A phenylalanine at the very tip of the chain, just beyond a stretch of helix, is the most distinctive residue of this site. The target is a YbaB/EbfC family DNA-binding protein from Actinomadura logoneensis, and the binder is a nanobody of 116 residues.

Target sequence: MGMGDLDEAANRMSIIEDQVTEYTNRLDSAFALVSSSFFVGEIGDGLGTVVINGAGDLVEVNFAPERVCETRAQELSEKLMAALASARAEKFERLRGDLKRAAREIIF

Starting nanobody: QVQLVESGGGLVQPGGRLRLSCAASGFTSSIPLMQWYRQSPGTERELVAAIFPNLGITDYGDSVKGRFTISRDNAKTTVYLEMNSLKPEDTATYYCSALTRRSLYWGRGTQVTVSS

The two are predicted to dock like this:
């Protein structure tokens, strides 16, 4: 019974290879979606926003000028860093959610 | 040659603890995803935990959430499964897997038995 057994084994390997490919494609899509997205962090006390790209680079800062003029430099610096951390956390949580979904949709 | 080696299984009483290790060797690049699965005779394989080692992102099956913790070493080539508050239903062979971009690798498994 060698011919039927070899055909069945080959079919199982093809199914496994297709599942690995689909899984990898879903993971790549999750990374690509995040990589092409922007994430916003609020600078506390209404001072403005920061925007990062999918790589985590700061690409935009929007200040409320009148509020900034009333803020000490050290305080502004601390709030800006917190806003940046918040935007990066949002990016990570988006990626985490997308990856968890992708990982759960393929049964091996 | 690529290899996954599980260790740390054994016999433990209900409420007990075990720590499983999965050592990965022979991989030419970092491993994007490592997982723990378990299977008892006559049942389907169940995803227990997953980790993306470079990112530190983790996920857990509903039946183990809050009791099990997946982690990695600093070199990101060994993953661990810390199992707390073990129950008889956790009895299974536990398998480590590593997913690369083109291949899925499995370890040989380690037996965990939770019994009075």
């Amino acid at each position: 019974m060698g011919m039927g057994d070899l055909d069945e084994a080959a079919n199982r390997m093809s199914i496994i290879e297709d599942q690995v490919t689909e899984y990898t494609n879903r993971l790549d899509s999750a990374f690509a979606l995040v990589s092409s997205s922007f994430f916003v962090g609020e600078i506390g006390d209404g001072l403005g926003t920061v925007v990062i790209n999918g790589a985590g680079d700061l690409v935009e800062v929007n200040f409320a000028p009148e509020r900034v003029c009333e803020t000490r430099a050290q305080e502004l610096s601390e709030k800006l860093m917190a806003a940046l951390a918040s935007a990066r956390a949002e990016k990570f949580e988006r990626l985490r959610g997308d990856l968890k979904r992708a990982a759960r949709e393929i049964i091996f | 040659q690529v290899q996954l080696v599980e260790s740390g299984g054994g016999l433990v009483q209900p409420g007990g603890r075990l720590r499983l290790s999965c050592a990965a060797s022979g991989f030419t690049s970092s491993i994007p995803l490592m997982q723990w699965y378990r299977q008892s005779p006559g049942t389907e394989r169940e995803l227990v935990a997953a980790i993306f080692p470079n990112l530190g992102i983790t996920d857990y099956g509903d039946s183990v959430k809050g009791r099990f913790t997946i982690s990695r070493d600093n070199a990101k080539t060994t993953v661990y499964l810390e199992m707390n508050s073990l129950k008889p239903e956790d009895t299974a062979t536990y398998y480590c897997s590593a997913l690369t971009r083109r291949s899925l690798y499995w370890g040989r498994g380690t037996q965990v038995t939770v019994s009075s």

All structures and binding changes described here are computational predictions, not observations. Numbering runs sequentially along each chain and follows no antibody scheme. Every edit is made to the binder, and each trial is compared with the working design, the best so far.

Trial 1 changes T to E at position 58, in CDR2, and predicted affinity is higher. The starting nanobody has no reliable placement on the target, whereas the variant settles with E58 just grazing target R96 and K100. An acid may suit that basic neighbourhood, though such light contact explains little. The edit is carried forward.

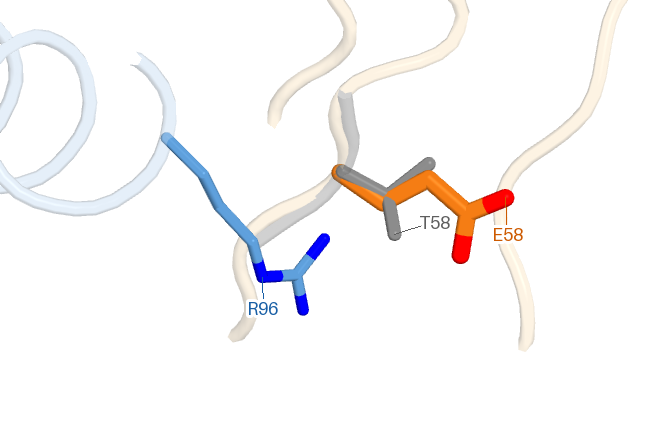
T to E at position 58 is shown near target R96, with the old side chain gray, the new one orange and the target blue. Throughout, dashed lines are the polar contacts of just the one model drawn; only those that persist from model to model count as bonds in the text.

Trial 2, D to Y at position 59 in CDR2, is predicted to be very damaging. Binder D59 lies against target K100 and forms salt bridges with K100 and R104, while the tyrosine variant cannot be placed with confidence. In this version of the binder, the charge pairing probably helps hold the loop on the target.

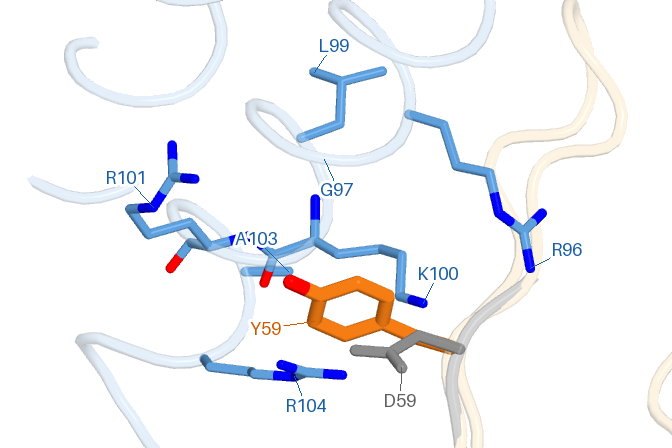
D to Y at position 59 is overlaid on the earlier pose, among target residues including K100, A103 and R104.

With T to I at position 100, in CDR3, trial 3 is predicted to bind more weakly. Binder T100 only brushes target T24, and the isoleucine variant has no dependable pose. The contacts do not explain the loss.

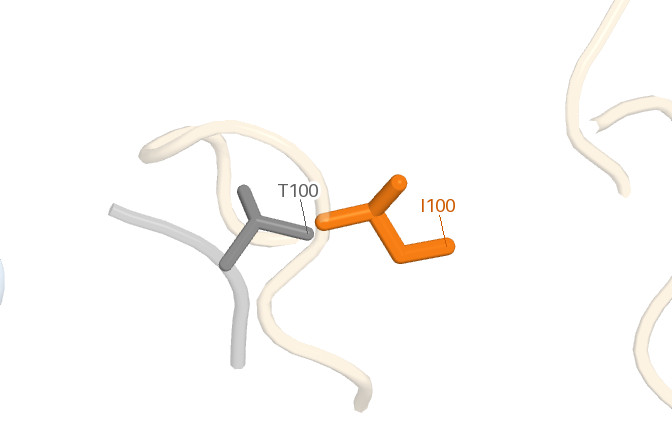
T to I at position 100 is shown with no target residue close enough to draw.

Trial 4 makes L to A at position 55, in CDR2, and predicted affinity is much lower. Binder L55 rests on the ring of target F31; with alanine, the placement becomes uncertain. A methyl group is probably too short to cover this hydrophobic patch.

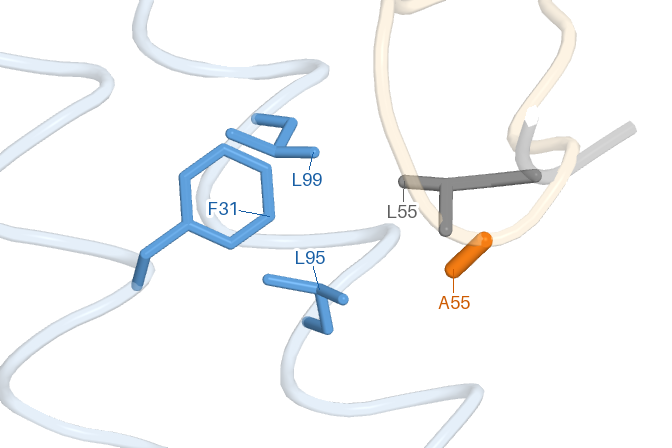
L to A at position 55 appears beside target F31, L95 and L99.

Trial 5 combines F to A at position 52, E to Y at position 58 and L to F at position 99, and is predicted to bind far more weakly. In the working design, F52 of CDR2 nestles against target L27, L99 and A103, binder E58 skims target R96 and K100, and binder L99 in CDR3 meets target V20 and Y23. The variant has no settled pose. Removing the F52 ring is a plausible cause, but the edits cannot be separated.

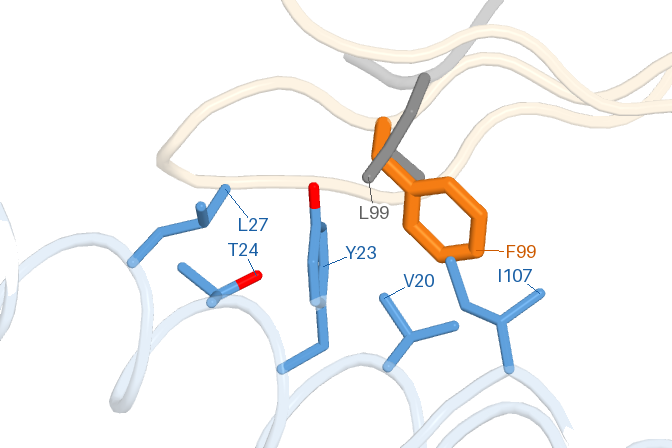
L to F at position 99 is shown with target V20, Y23, T24, L27 and I107.

For trial 6, R to S at position 101 in CDR3, predicted affinity is sharply lower. Binder R101 lies along target T24 and makes a salt bridge with target D28. Serine has neither the reach nor the charge to do this, which may be why the variant finds no clear placement.

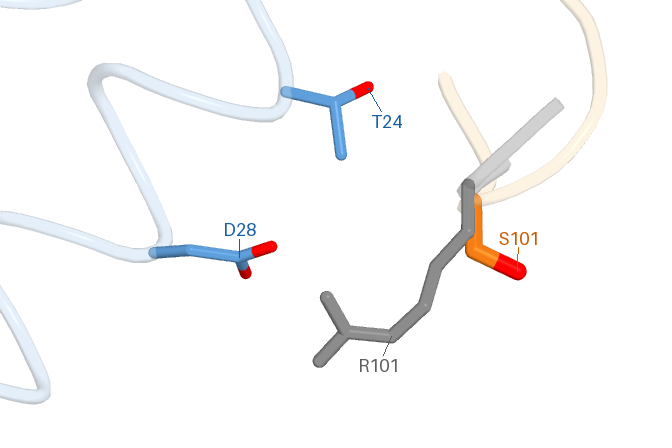
R to S at position 101 is drawn next to target T24 and D28.

Trial 7 brings together F to L at position 52, I to L at position 57 and D to E at position 59, a set predicted to be damaging. Beforehand, binder F52 contacts target L27, L99 and A103, binder I57 sits on target F92 and R96, and binder D59 pairs with target K100 and R104. Afterwards the pose is uncertain. Each edit preserves hydrophobicity or charge, so exact shape seems to matter somewhere among these CDR2 positions.

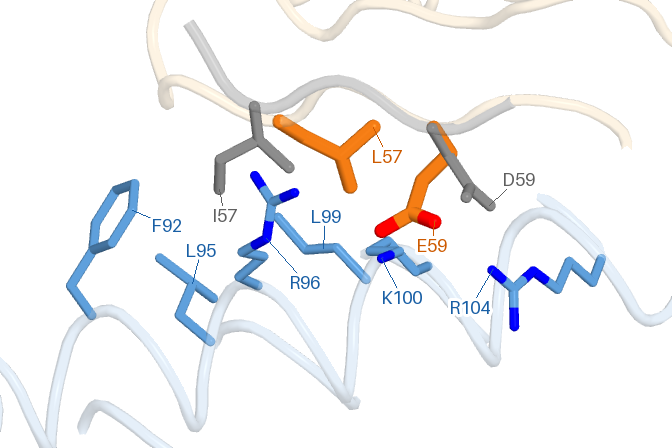
I to L at position 57 and D to E at position 59 are overlaid on the earlier pose near target F92, R96, K100 and R104.

Trial 8, R to S at position 102 in CDR3, is predicted to be tolerated, with binding about unchanged. Arginine and serine both make only glancing contact with target V20, suggesting that this side chain contributes little. The working design keeps R102.

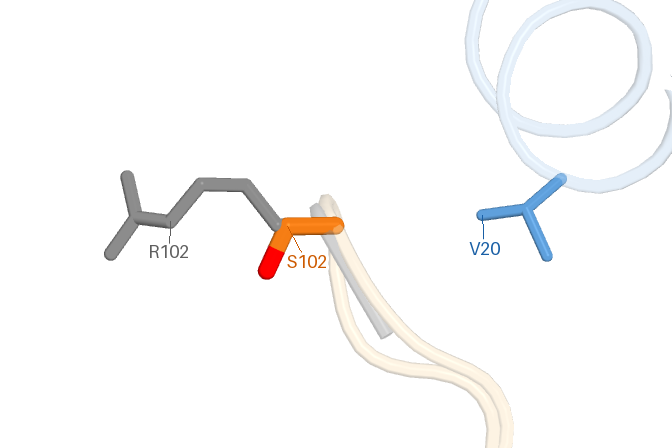
R to S at position 102 appears beside target V20.

In trial 9, I to Y at position 57 gives much lower predicted affinity. Binder I57 fits against target F92 and R96, and no reliable pose emerges with tyrosine. The large, rigid ring may be hard to accommodate where a compact aliphatic group fits.

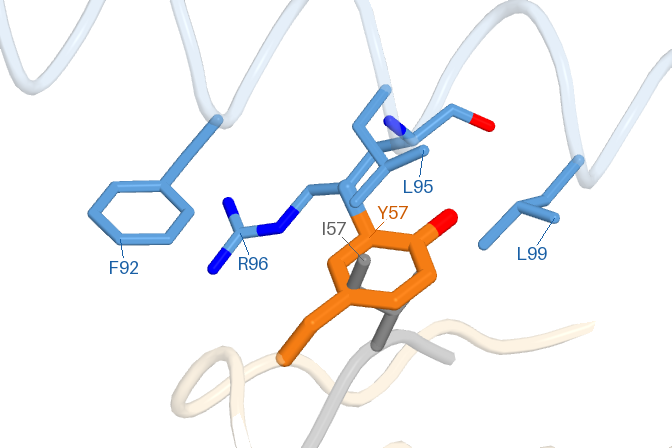
I to Y at position 57 is shown among target F92, L95, R96 and L99.

Trial 10 makes L to F at position 55, E to T at position 58 and R to A at position 101, and is predicted to bind much more weakly. The old residues meet target F31, the edge of R96 and K100, and T24 and D28, respectively; the new ones cannot be placed reliably. Losing the salt bridge to target D28 could account for this, as in trial 6, so phenylalanine at position 55 cannot be judged.

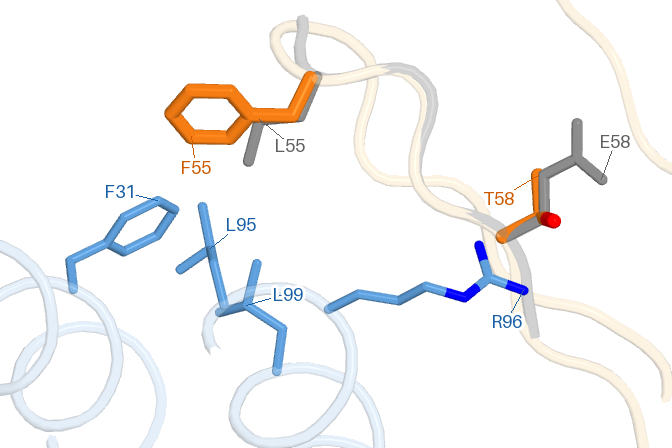
L to F at position 55 and E to T at position 58 are overlaid on the earlier pose with target F31, L95, R96 and L99.

Trial 11 changes I to R at position 57, and predicted affinity is lower. Packing against target F92 and R96 gives way to an uncertain pose. Like tyrosine, arginine is larger and more polar than isoleucine, and its charge may also be unwelcome beside target R96.

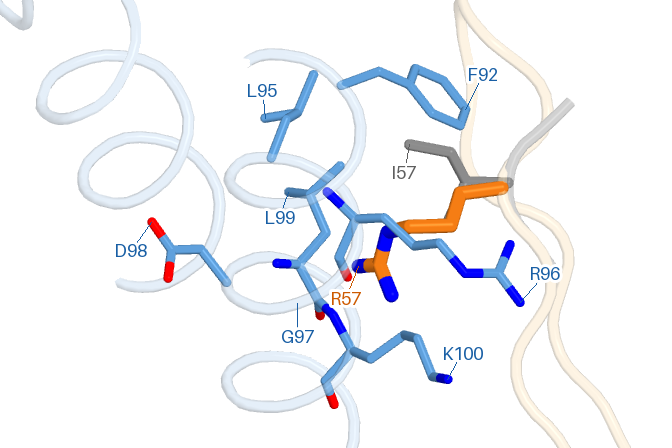
I to R at position 57 is overlaid on the earlier pose near target F92, L95, R96, L99 and K100.

Together, L to Y at position 55, E to T at position 58 and R to Q at position 101 are predicted to be very damaging in trial 12. The edits affect the contact with target F31, the light touch on target R96 and K100, and the salt bridge to target D28, and no convincing pose remains. Glutamine is polar but neutral, so the missing charge is again a suspect, though not an isolated one.

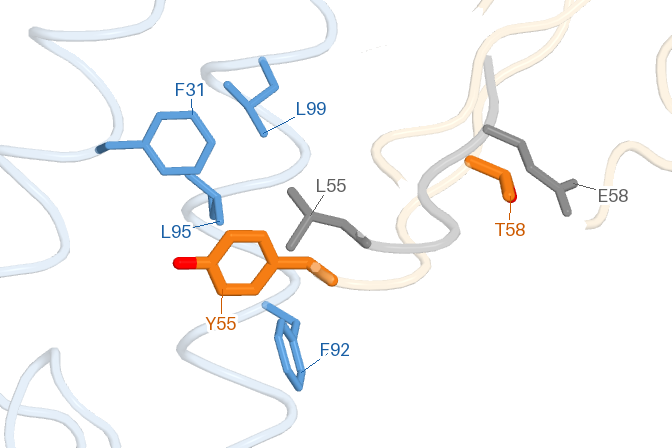
L to Y at position 55 and E to T at position 58 are shown with target F31, F92, L95 and L99.

Trial 13 edits CDR3 with L to Y at position 99, R to S at position 101 and S to T at position 103, and is predicted to bind more weakly. Beforehand, binder L99 covers target V20 and Y23, binder R101 pairs with target D28, and binder S103 grazes target V20. The loss is milder than with the position 101 edit alone, but the variant offers no trustworthy pose to show why.

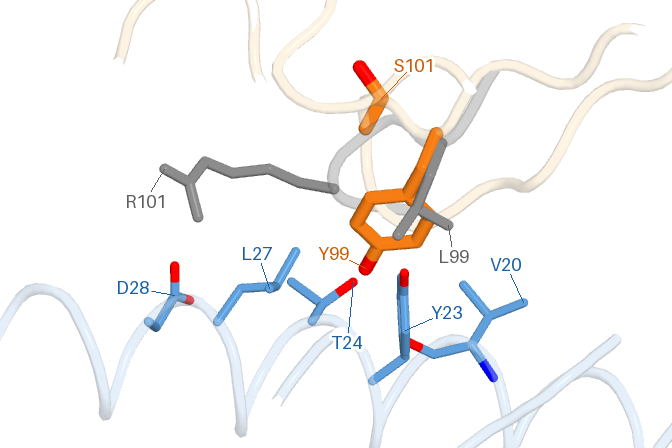
L to Y at position 99 and R to S at position 101 are overlaid on the earlier pose along target V20, Y23, T24, L27 and D28.

With L to D at position 33, in CDR1, predicted affinity in trial 14 is far lower. Binder L33 leans on target Y23, and the aspartate variant has no clear placement. Burying a carboxylate against this largely nonpolar surface probably costs hydration with little in return.

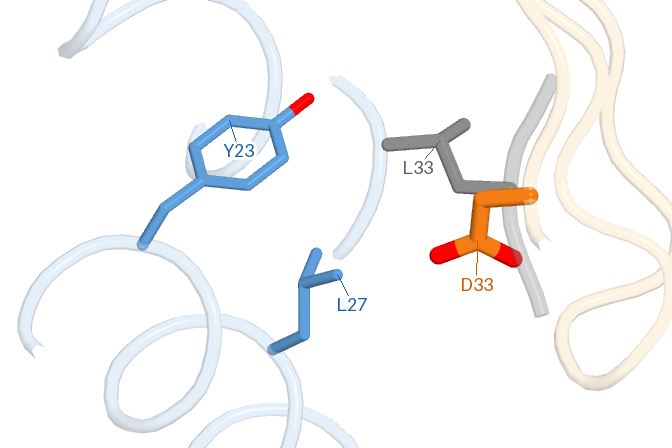
L to D at position 33 is overlaid on the earlier pose beside target Y23 and L27.

Trial 15, L to I at position 104 in CDR3, is predicted to be advantageous. Leucine contacts the target's terminal F108; isoleucine keeps that contact and also reaches target V20. Branching closer to the backbone seems to fill the space between the target's helix and tail better. The working design now carries E58 and I104.

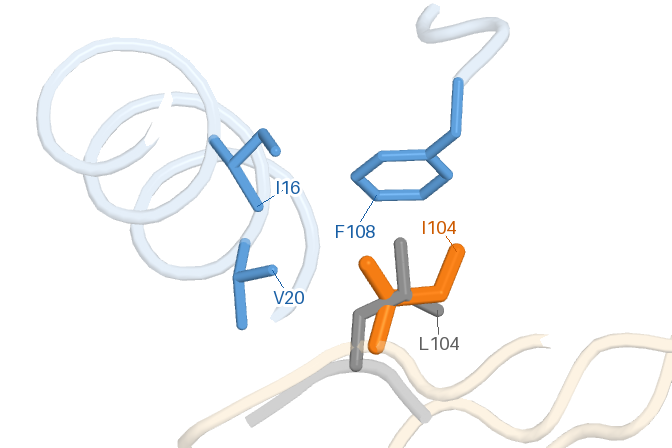
L to I at position 104 is shown with target I16, V20 and F108.

Trial 16 combines E to T at position 58, D to Y at position 59 and S to T at position 103, and is predicted to bind far more weakly. Binder E58 and S103 touch the target only lightly, while D59 lies on target K100 and pairs with target R104. The variant's pose is uncertain. Removing both acids is a likely cause, in line with trials 1 and 2.

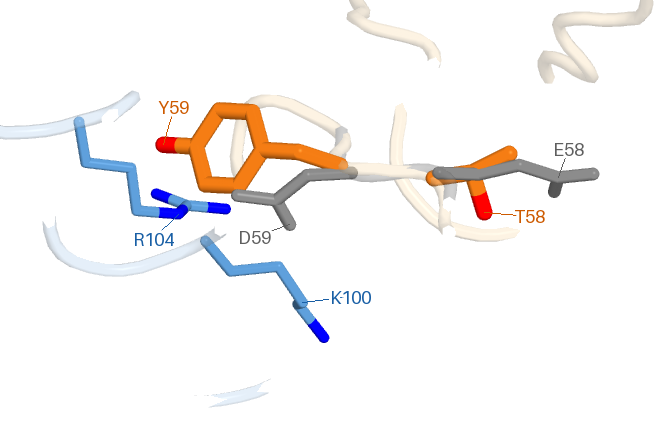
D to Y at position 59 and E to T at position 58 are overlaid on the earlier pose near target K100 and R104.

Trial 17 makes L to Y at position 55 alone, and predicted affinity is lower. Tyrosine keeps the contact with target F31 and adds target L95. Nearby, binder I57 gains target L95 and L99, and binder E58 makes a backbone hydrogen bond to target R96, but binder F52 loses target A103. These contacts, mostly gains, do not readily explain the decline.

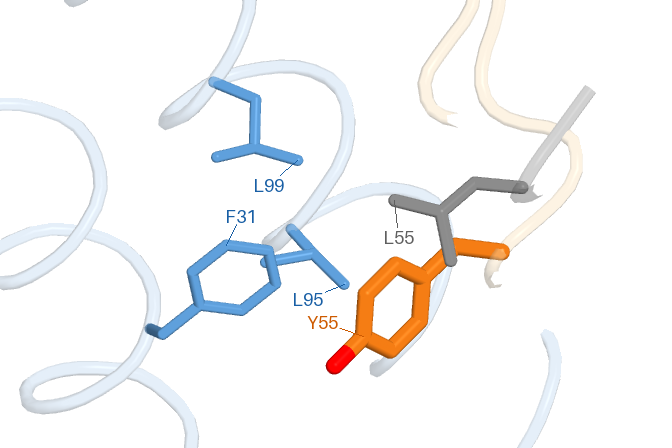
L to Y at position 55 is drawn against target F31, L95 and L99.

Trial 18 joins P to L at position 32, L to Y at position 55 and D to Y at position 59, and is predicted to bind far more tightly. In CDR1, P32 has no steady contact, whereas L32 reaches target L27. Binder Y55 spans target F31 and L95, and Y59 trades the K100 contact and R104 salt bridge for packing against target A103 and R104.

The interface also shifts elsewhere. Binder L33 moves from target Y23 to target I106, binder Q35 gains a hydrogen bond to the I106 backbone, and binder I57 adds target L99. Binder L47 loses target I107, and binder K65 no longer sits near the like charge of target R104. Each tyrosine is predicted to be damaging alone, so the edits appear to depend on one another, perhaps through a reseating of the binder. L32 has no solo trial and cannot take the credit. All three edits are carried forward.

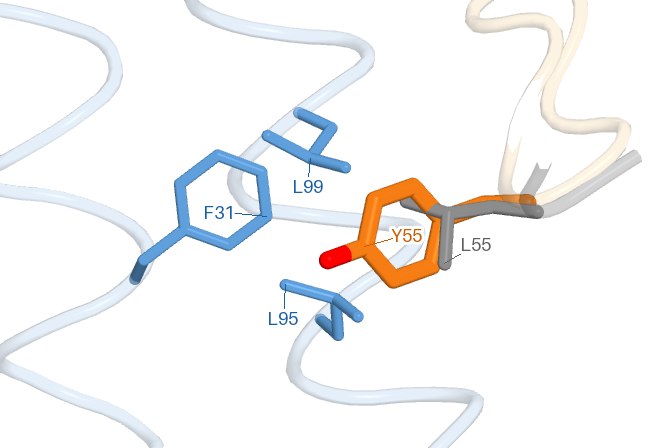
L to Y at position 55 appears with target F31, L95 and L99.

Trial 19 changes R to I at position 101, and predicted affinity is lower. Isoleucine rests on target T24 but gives up the salt bridge to target D28. Nonpolar contact apparently does not make up for the charge pair, and the working design keeps R101.

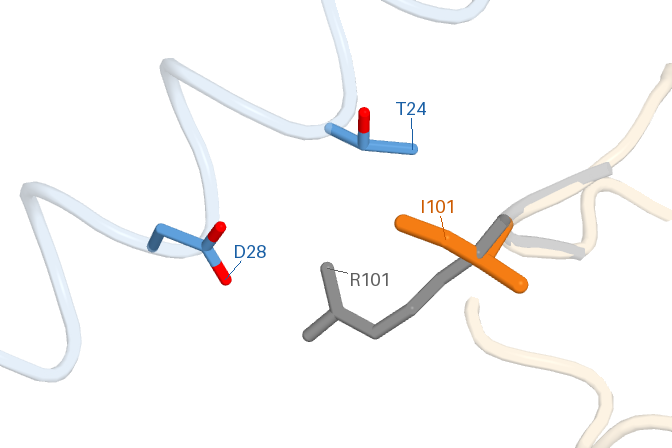
R to I at position 101 is shown beside target T24 and D28.

The best design overall comes from trial 18. It carries P to L at position 32, L to Y at position 55, T to E at position 58, D to Y at position 59 and L to I at position 104. Its predicted affinity is far higher than that of the start, and its interface is modelled with confidence.

Final nanobody: QVQLVESGGGLVQPGGRLRLSCAASGFTSSILLMQWYRQSPGTERELVAAIFPNYGIEYYGDSVKGRFTISRDNAKTTVYLEMNSLKPEDTATYYCSALTRRSIYWGRGTQVTVSS

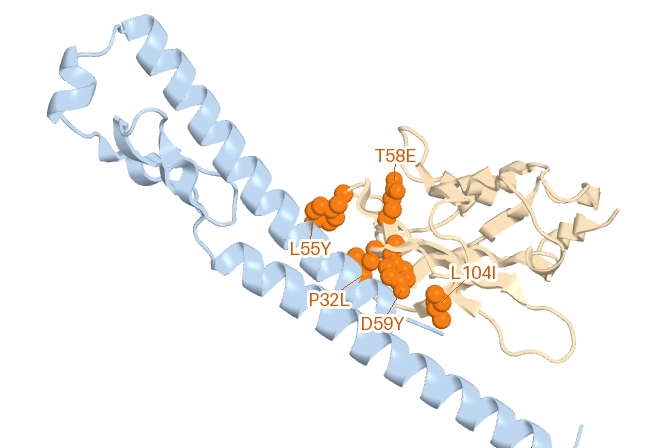
The whole final complex is shown with the target pale blue, the binder pale orange and the side chains that differ from the start as orange spheres.

The predictions favor broad hydrophobic coverage of the target's helices. Binder F52 lies on target L27, L99 and A103, with binder L32 also on L27. Position 57 suits a compact isoleucine against target F92, L95, R96 and L99, and position 55 needs enough nonpolar bulk to reach target F31. The clearest charge preference is for arginine at position 101, opposite target D28. Glutamate is favored over threonine at position 58, although it makes no firm contact in the final model.

That model also holds the target's tail. Binder L99 and I104 bridge target V20 and F108, and framework W106 lies against F108. Framework Y37 and R45 hydrogen-bond to the F108 backbone, while binder L33 and Q35 engage target I106. The roles of binder Q35, Y37, R45 and W106 rest on the structure alone, since no trial edits them.

The predictions argue against an acid at position 33, alanine at 55, tyrosine or arginine at 57, isoleucine at 100 and a neutral residue at 101, while position 102 accepts serine. They favor tyrosines at 55 and 59 as a set with leucine at 32, and disfavor either tyrosine introduced alone.